# A minibinder and a DinB-like domain, substitution by substitution

Our target was a DinB-like domain-containing protein: MNTLQSIKQFEPLKEQYERELELFTLEQLQQKPTEQEWSIGQVYVHLINSALYMQLSSAEQCLSGESSASGSPSDSTSEMKEMKERKNAIYAEGSLPPIRVHVDPFPGYTPIQPGSKEELIQGMAEVLRRLKELEPAVAQAPEHRTVPHPGFGEMNAKEWFLLVEMHFRHHLRQLERLKPFVASI

We began with this 91-residue minibinder: GYSVRAFKRFLKTQLDRFGKKNEEYAELFELAETAETEEEEEEFEELAEEVRENARRRRKPFFVAFLAYMLLYLRRNPDDDTAEKLFLRFL

The predicted pose of the binder on its target:
């Protein structure tokens, strides 16, 4: 997968998320099935904020030379080797693993509820705009400049960039599970 | 599973980077690393909520508080299964 192909795949995925958004009222989008699960609206907020403020921000860090404040290649432990192998497998597949985990939210983290549907539409439009804006530089970025990901270890600009589409696609399963709940209330 | 040590290293790296640019984030990072008593954890909670509220009002990244919560939680629960579950949630 290259950066242009990732944008090409993201466009119809964004349209799908937009269509799904129109199925429900704002109030329905804010309903949580349990205290341990996010509402549909919170899934959208999570995707948008992860893309803008983690994934594309980390890609920019790779481009600007702020990369690898702690990402020394000489920190080669069995743990780092395992993370790198996991990353390589996921990027070779081009998909995040379809794992669903029920975990009590640790105290203090929950995505904010959206204030409006328009906010979500604008957020997704901004993700696409930022992808298109960054693509030329990311396509030319050195592979050795990295920022660490909590589950994958060191990732370069292209890897961070490609994660945006994979992340949106990954959460479609969660969206499909939440829709019957929302429809039943 | 994911390594708790590697995940903590990632969290500390990101929090240190944010703390160099913002003193409030540096204070939050310090509390996440050192809080042990219920009183200290309460102080952390108050600051984290303030950081989250400020980010919301200013339309800025709010995930610094999230990273700090993850660090504190992992310190209190150093379980590899916990790290994997937090990573999957973070995704």
């Amino acid at each position: 997968m290259n950066t242009l192909q990732s944008i090409k795949q993201f466009e119809p995925l964004k349209e799908q998320y937009e269509r799904e958004l129109e199925l429900f009222t704002l109030e329905q989008l804010q309903q949580k099935p349990t205290e341990q699960e996010w509402s549909i609206g919170q899934v959208y907020v999570h995707l948008i904020n992860s893309a803008l403020y983690m994934q594309l921000s980390s890609a920019e860090q790779c481009l600007s030379g702020e990369s690898s404040a702690s990402g020394s290649p000489s920190d080669s432990t069995s743990e780092m080797k395992e993370m790198k192998e996991r990353k390589n497998a996921i990027y070779a597949e081009g998909s995040l693993p379809p794992i669903r985990v029920h975990v009590d939210p640790f105290p203090g983290y929950t995505p904010i509820q959206p204030g409006s549907k328009e906010e979500l539409i604008q957020g997704m439009a901004e993700v696409l705009r930022r992808l298109k804006e960054l693509e030329p530089a990311v396509a030319q970025a050195p592979e050795h400049r990295t920022v660490p990901h909590p589950g994958f270890g060191e990732m370069n600009a292209k890897e961070w960039f490609l994660l945006v589409e994979m992340h949106f696609r990954h959460h479609l399963r969660q969206l499909e599970r939440l829709k019957p709940f929302v429809a039943s209330i | 599973g994911y390594s708790v040590r590697a995940f903590k290293r990632f969290l500390k790296t990101q929090l240190d980077r944010f703390g160099k640019k913002n003193e409030e984030y540096a204070e939050l990072f310090e509390l996440a690393e050192t809080a042990e008593t219920e009183e200290e954890e309460e102080e952390f909670e108050e600051l984290a909520e303030e950081v989250r509220e400020n980010a919301r009002r200013r339309r800025k990244p709010f995930f610094v508080a999230f990273l700090a919560y993850m660090l504190l939680y992992l310190r209190r629960n150093p379980d590899d299964d916990t790290a994997e579950k937090l990573f999957l949630r973070f995704l």

Let's first walk around the site. The target's helices presented Y53 and M54, the polar S57, S58 and Q61, and histidines H46, H167, H170 and H171. Its loops added ring-rich stretches from F106 to I112 and from P148 to F152.

Nothing was measured in a laboratory: every structure and outcome was a computed prediction. Each variant was built on the working design, the best binder up to that point, and all substitutions were in the binder.

## F to H at position 10, L to E at position 91

Binder F10 lay against target M54 and P148 to P150, while L91 touched target L96 and hydrogen-bonded through its backbone to H46, H167 and H171. Relative to the working design, this pair made a poorer predicted binder. No reliable pose emerged; making two hydrophobic side chains polar may have cost packing.

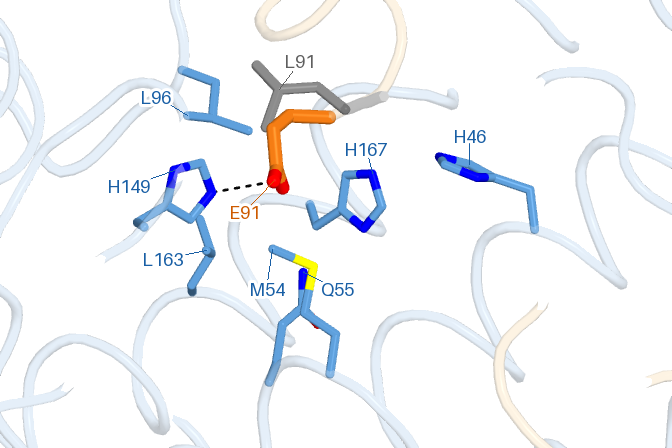
L to E at position 91 near target H46, L96 and H167, with the old side chain gray, the new orange and target residues blue. In every panel, a dashed line is a polar contact in that particular model; a bond that most other predictions lack is treated as absent in the text.

## R to Q at position 9, F to Y at position 10

Binder R9 grazed target D75 and M80, and F10 rested on M54 and the P150 loop. These substitutions likely disfavored complex formation. Placement was uncertain, but a hydroxyl might have suited that largely nonpolar patch poorly.

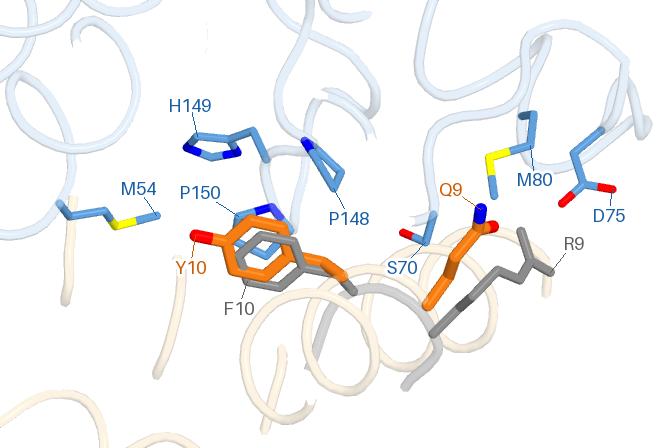
Q9 and Y10, laid onto the earlier pose, near target M54, D75 and P150.

## F to Q at position 87, L to F at position 88

Binder F87 covered target H149 to F152, and L88 met I99 and V101. In the model, this variant appeared worse at binding. Its contacts were unresolved; losing one ring or crowding in another could have been responsible.

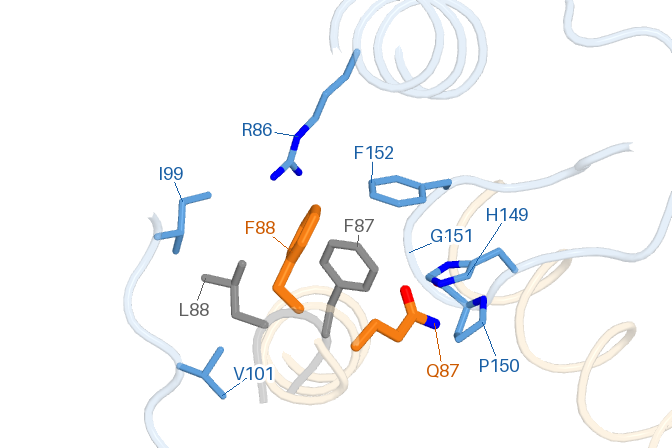
Q87 and F88 with target I99, V101 and H149 to F152.

## P to M at position 61, F to I at position 62

Binder P61 leaned on target Y53, and F62 skimmed N49 and Y109. The computed verdict was destabilizing for binding. Without a dependable pose, the reason stayed open.

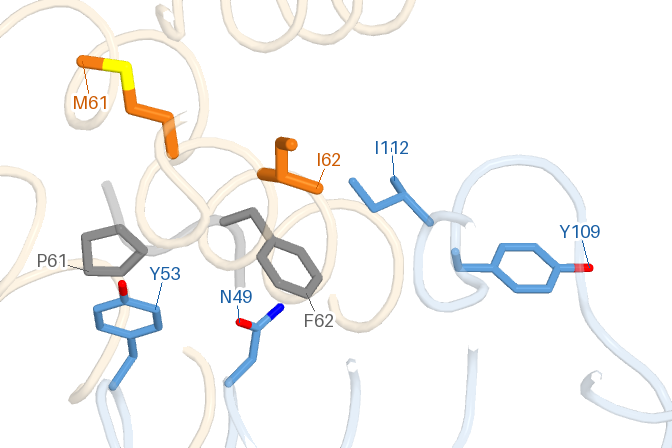
M61 and I62 with target N49, Y53 and Y109.

## F to I at position 10, Q to E at position 14

Binder F10 sat on the target's M54 and P150 loop, while Q14 just reached V147. Carrying both substitutions, the binder was predicted to underperform the working design. It could not be placed reliably; perhaps branched isoleucine was a poor stand-in for a flat ring.

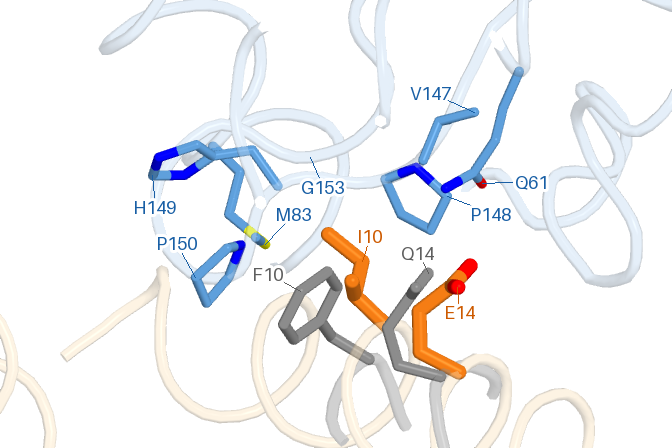
I10 and E14, laid onto the earlier pose, near target Q61, V147 and P150.

## Y to D at position 2, R to L at position 9

Binder Y2 rested against target R86 and G151, and R9 brushed D75 and M80. With these substitutions, binding was expected to be poorer. The geometry was unclear, though a more negative binder might have been repelled by target D75 and E79.

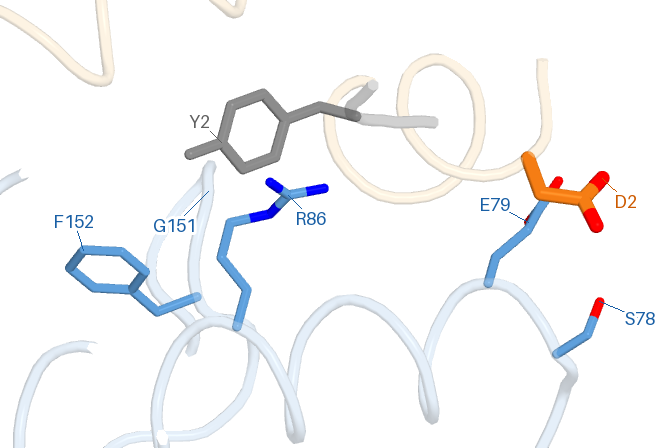
Y to D at position 2, laid onto the earlier pose, near target E79 and R86.

## F to W at position 10, R to D at position 89

Binder F10 contacted target M54 and the P150 loop; R89 lightly touched Q36, W38, V103 and P105. The result was a poorer predicted binder than the working design. With no trustworthy pose, extra bulk and reversed charge both remained possible causes.

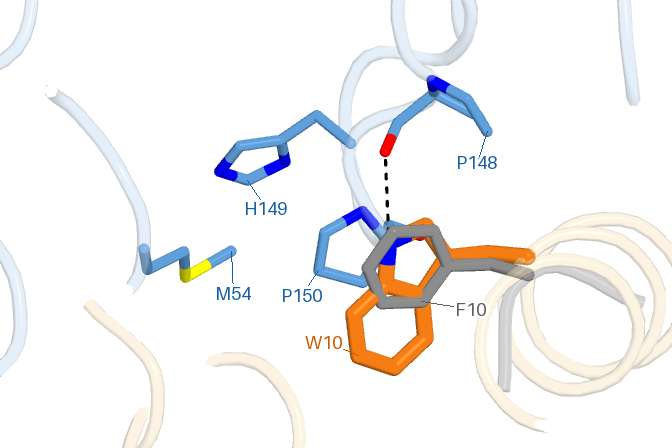
F to W at position 10 with target M54 and P148 to P150.

## Y to R at position 2, R to H at position 52, F to P at position 66

Binder Y2 met target R86 and G151, R52 grazed G108, and F66 lay on F106 and Y109. This set probably disfavored complex formation, though the prediction was uncertain. So was the pose; proline, lacking a backbone NH, may have disturbed the binder's fourth helix.

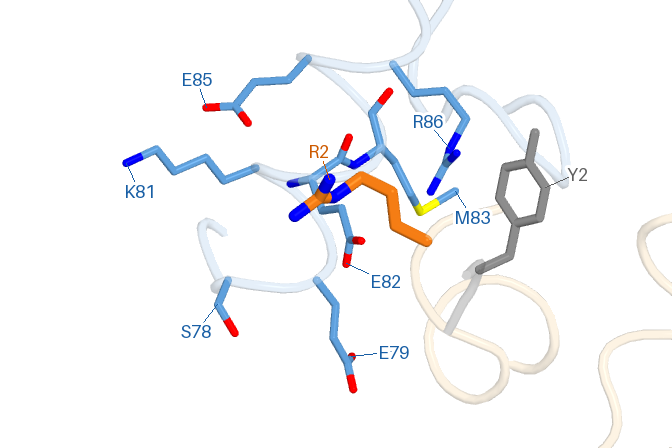
Y to R at position 2, laid onto the earlier pose, near target E82 and R86.

## R to H at position 17, Y to R at position 69, R to Q at position 89

Binder R17 hydrogen-bonded to target Q61, Y69 covered F106 to G108, and R89 made glancing contacts, including W38 and V103. In the model, this variant appeared far better at binding, and it became the working design.

H17 now bonded to target S57 and E66, while R69 and Q89 touched the target only lightly. Binder Q14 gained a bond to target S58 and F18 met Y53, although L91 lost its bond to H46. The shorter histidine may have let the first helix settle closer, but no substitution could claim the gain alone.

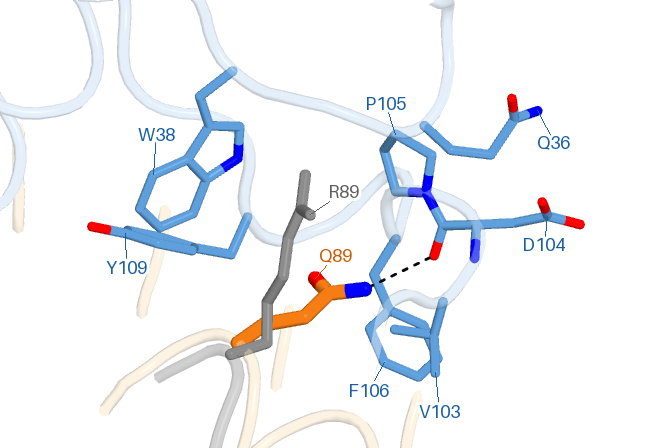
R to Q at position 89 with target W38, V103, D104 and Y109.

## R to G at position 59, K to E at position 60

Binder R59 made a backbone hydrogen bond to target Y53, which K60 brushed. The computed verdict was stabilizing for binding, and both substitutions were kept. G59 only grazed Y53 and E60 had no lasting contact, so the contacts did not explain the gain.

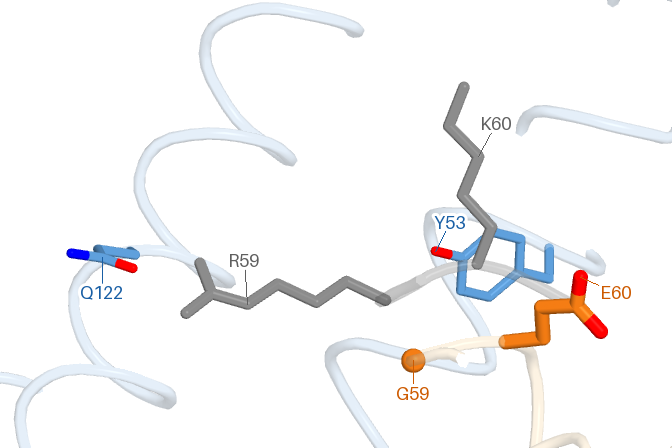
G59 and E60 with target Y53 and Q122.

## Q to V at position 14, Y to M at position 73, Q to N at position 89

Binder Q14 touched target M54 and bonded to S58, Y73 lay on F106 and P107, and Q89 met D104. This variant was predicted to fall far short of the working design.

V14 lost steady contact, M73 kept only target F106, and N89 touched lightly. Binder H17 also lost both hydrogen bonds. Valine's side chain cannot hydrogen-bond, which may have unravelled this polar network.

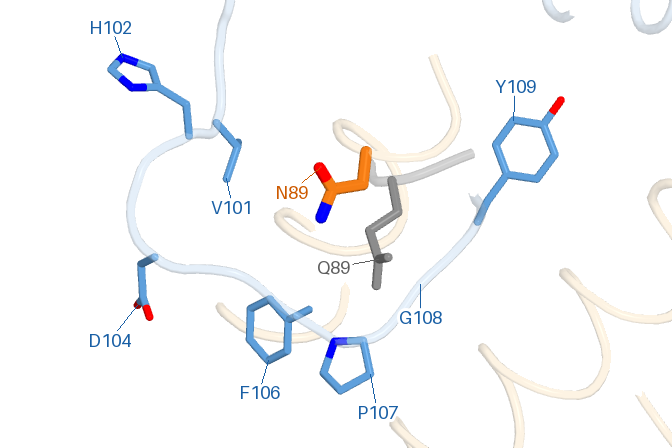
Q to N at position 89 with target V101, D104, F106 and Y109.

## T to F at position 13, F to Y at position 62, L to I at position 86

Binder T13 touched target P148, F62 spanned V45, N49, Y109, P111 and I112, and L86 skimmed P107. Binding was expected to be comparable, so the working design stayed.

F13 added target S67 and V147, Y62 bonded to N49, and I86 met F106. But Y62 packed less widely and H17 lost its bond to target S57, so gains and losses perhaps cancelled.

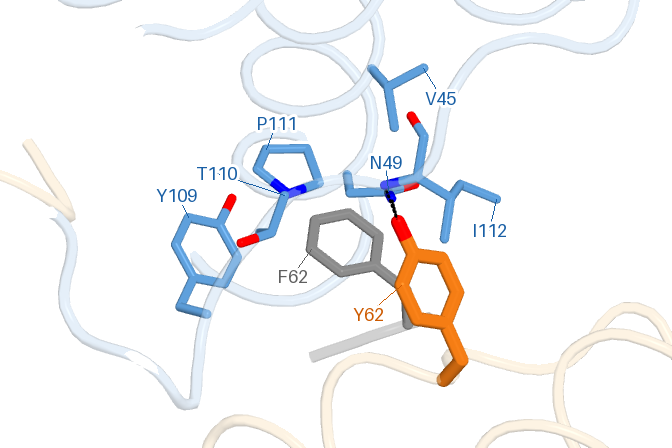
F to Y at position 62 with target N49 and I112.

## F to Y at position 18, R to N at position 57

Binder F18 leaned on target Y53, while R57 had no persistent contact. This pair made a better predicted binder than the working design and was carried forward.

Y18 hydrogen-bonded to the backbone of target Y53, a residue that binder N57 now grazed and binder E60 pressed against. The added hydroxyl plausibly helped by finding a partner.

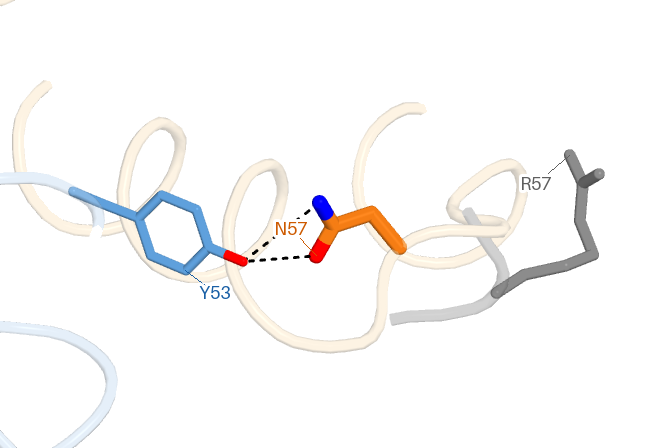
R to N at position 57 beside target Y53, with the old binder laid onto the new pose.

## F to W at position 90, L to T at position 91

Binder F90 lay on target M54 and Y109; L91 touched L96 and bonded through its backbone to H167 and H171. These substitutions likely disfavored complex formation.

W90 kept its packing and gained a backbone bond to target H46, but T91 retained only the H171 bond. Small, polar threonine may have anchored the tail less well.

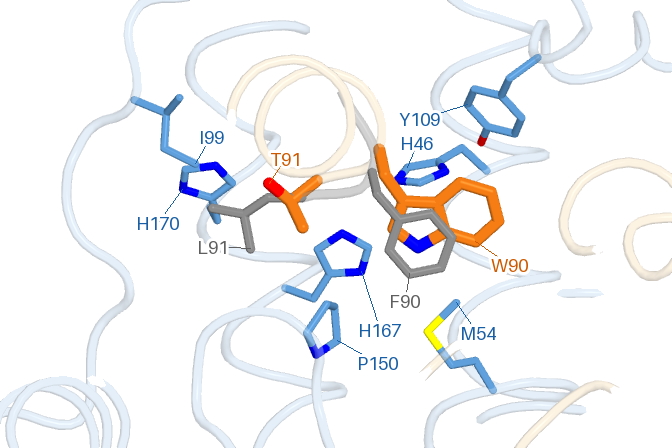
W90 and T91 with target H46, M54, Y109 and H167.

## H to R at position 17, A to F at position 55

Binder H17 bonded to target S57 and E66, while A55 made no stable contact. In the model, this variant appeared worse at binding.

R17 kept the S57 bond and formed a salt bridge with target E60, but lost E66, and binder Q14 lost its bond to target Q61. Since F55 stayed disengaged, position 17 seemed the likelier cause.

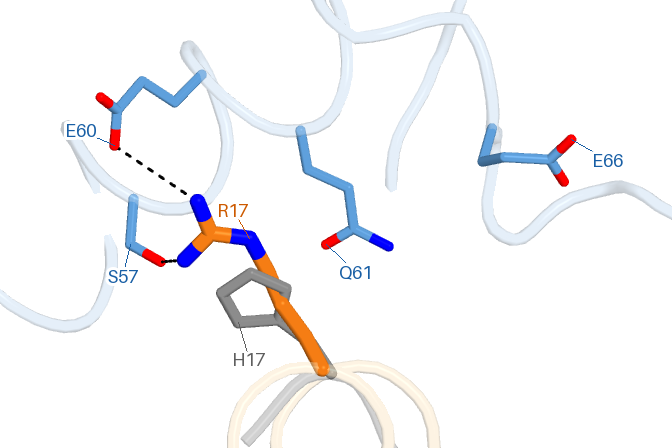
H to R at position 17 with target S57, E60, Q61 and E66.

## P to A at position 61, F to I at position 66

By now binder P61 had no lasting contact, and F66 rested on target G108 and Y109. The computed verdict was stabilizing for binding, and both substitutions were kept.

A61 stayed clear and I66 held target Y109. Binder Y18 gained a bond to target S57, while binder N57 settled against Y53 and Q89 against Y109. Removing a helical proline and trimming a ring may have improved the overall fit.

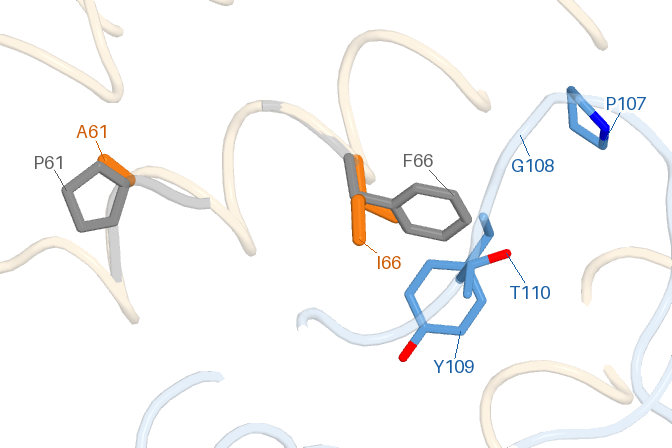
A61 and I66 with target P107 to T110.

## K to A at position 85, L to F at position 91

Binder K85 brushed target D104; L91 touched I99 and made backbone bonds to H167, H170 and H171. This variant was predicted to underperform the working design.

F91 reached target F152 but lost the H167 bond, and binder F87 lost F152. The larger ring may have displaced F87 and shifted the tail.

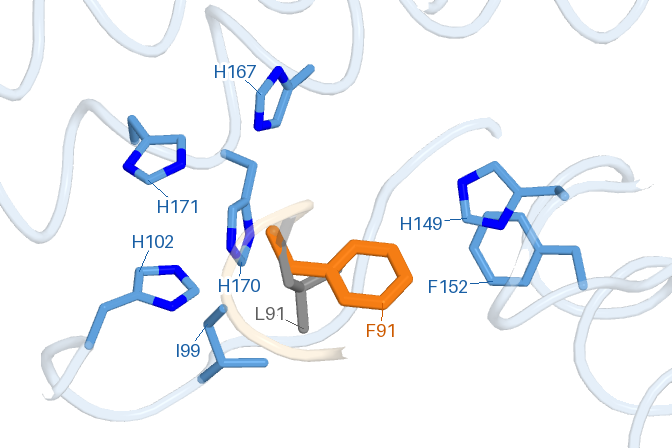
L to F at position 91 with target I99, F152 and H167.

## What this target wanted

The best design overall, predicted to bind far better than the start, carried H17, Y18, N57, G59, E60, A61, I66, R69 and Q89: GYSVRAFKRFLKTQLDHYGKKNEEYAELFELAETAETEEEEEEFEELAEEVRENARNRGEAFFVAILARMLLYLRRNPDDDTAEKLFLQFL

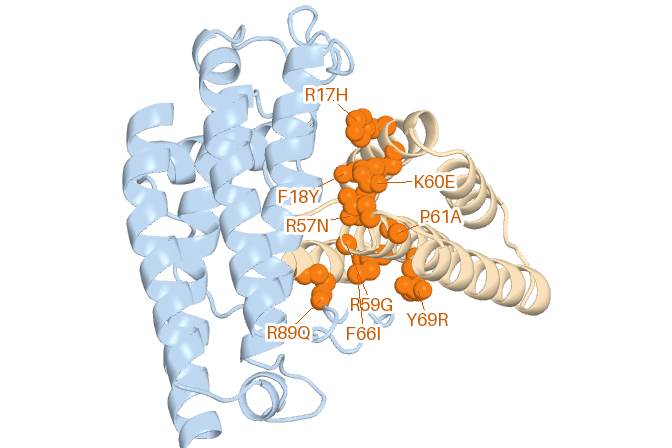
The final complex, with the target pale blue, the binder pale orange and changed side chains as orange spheres.

So what should we take home? Substitutions always came in groups, so these preferences remain inferences. The predictions favored hydrogen-bonding side chains along the binder's first helix: Q14 facing target S58 and Q61, H17 facing E66, and Y18 facing Y53 and S57. They favored keeping phenylalanine at binder positions 10 and 87 against the target's P150 loop, and leucine at 91, with its backbone bonded to the target's histidines. In the best model, binder F63 and F90 covered target M54, and compact I66 sufficed against Y109.

The predictions argued against combinations that resized positions 10 or 91, made 10, 87 or 91 polar, or removed hydrogen bonding at 14, and more tentatively against proline at 66. A new salt bridge or aromatic contact brought no predicted gain where the variant also gave up established hydrogen bonds.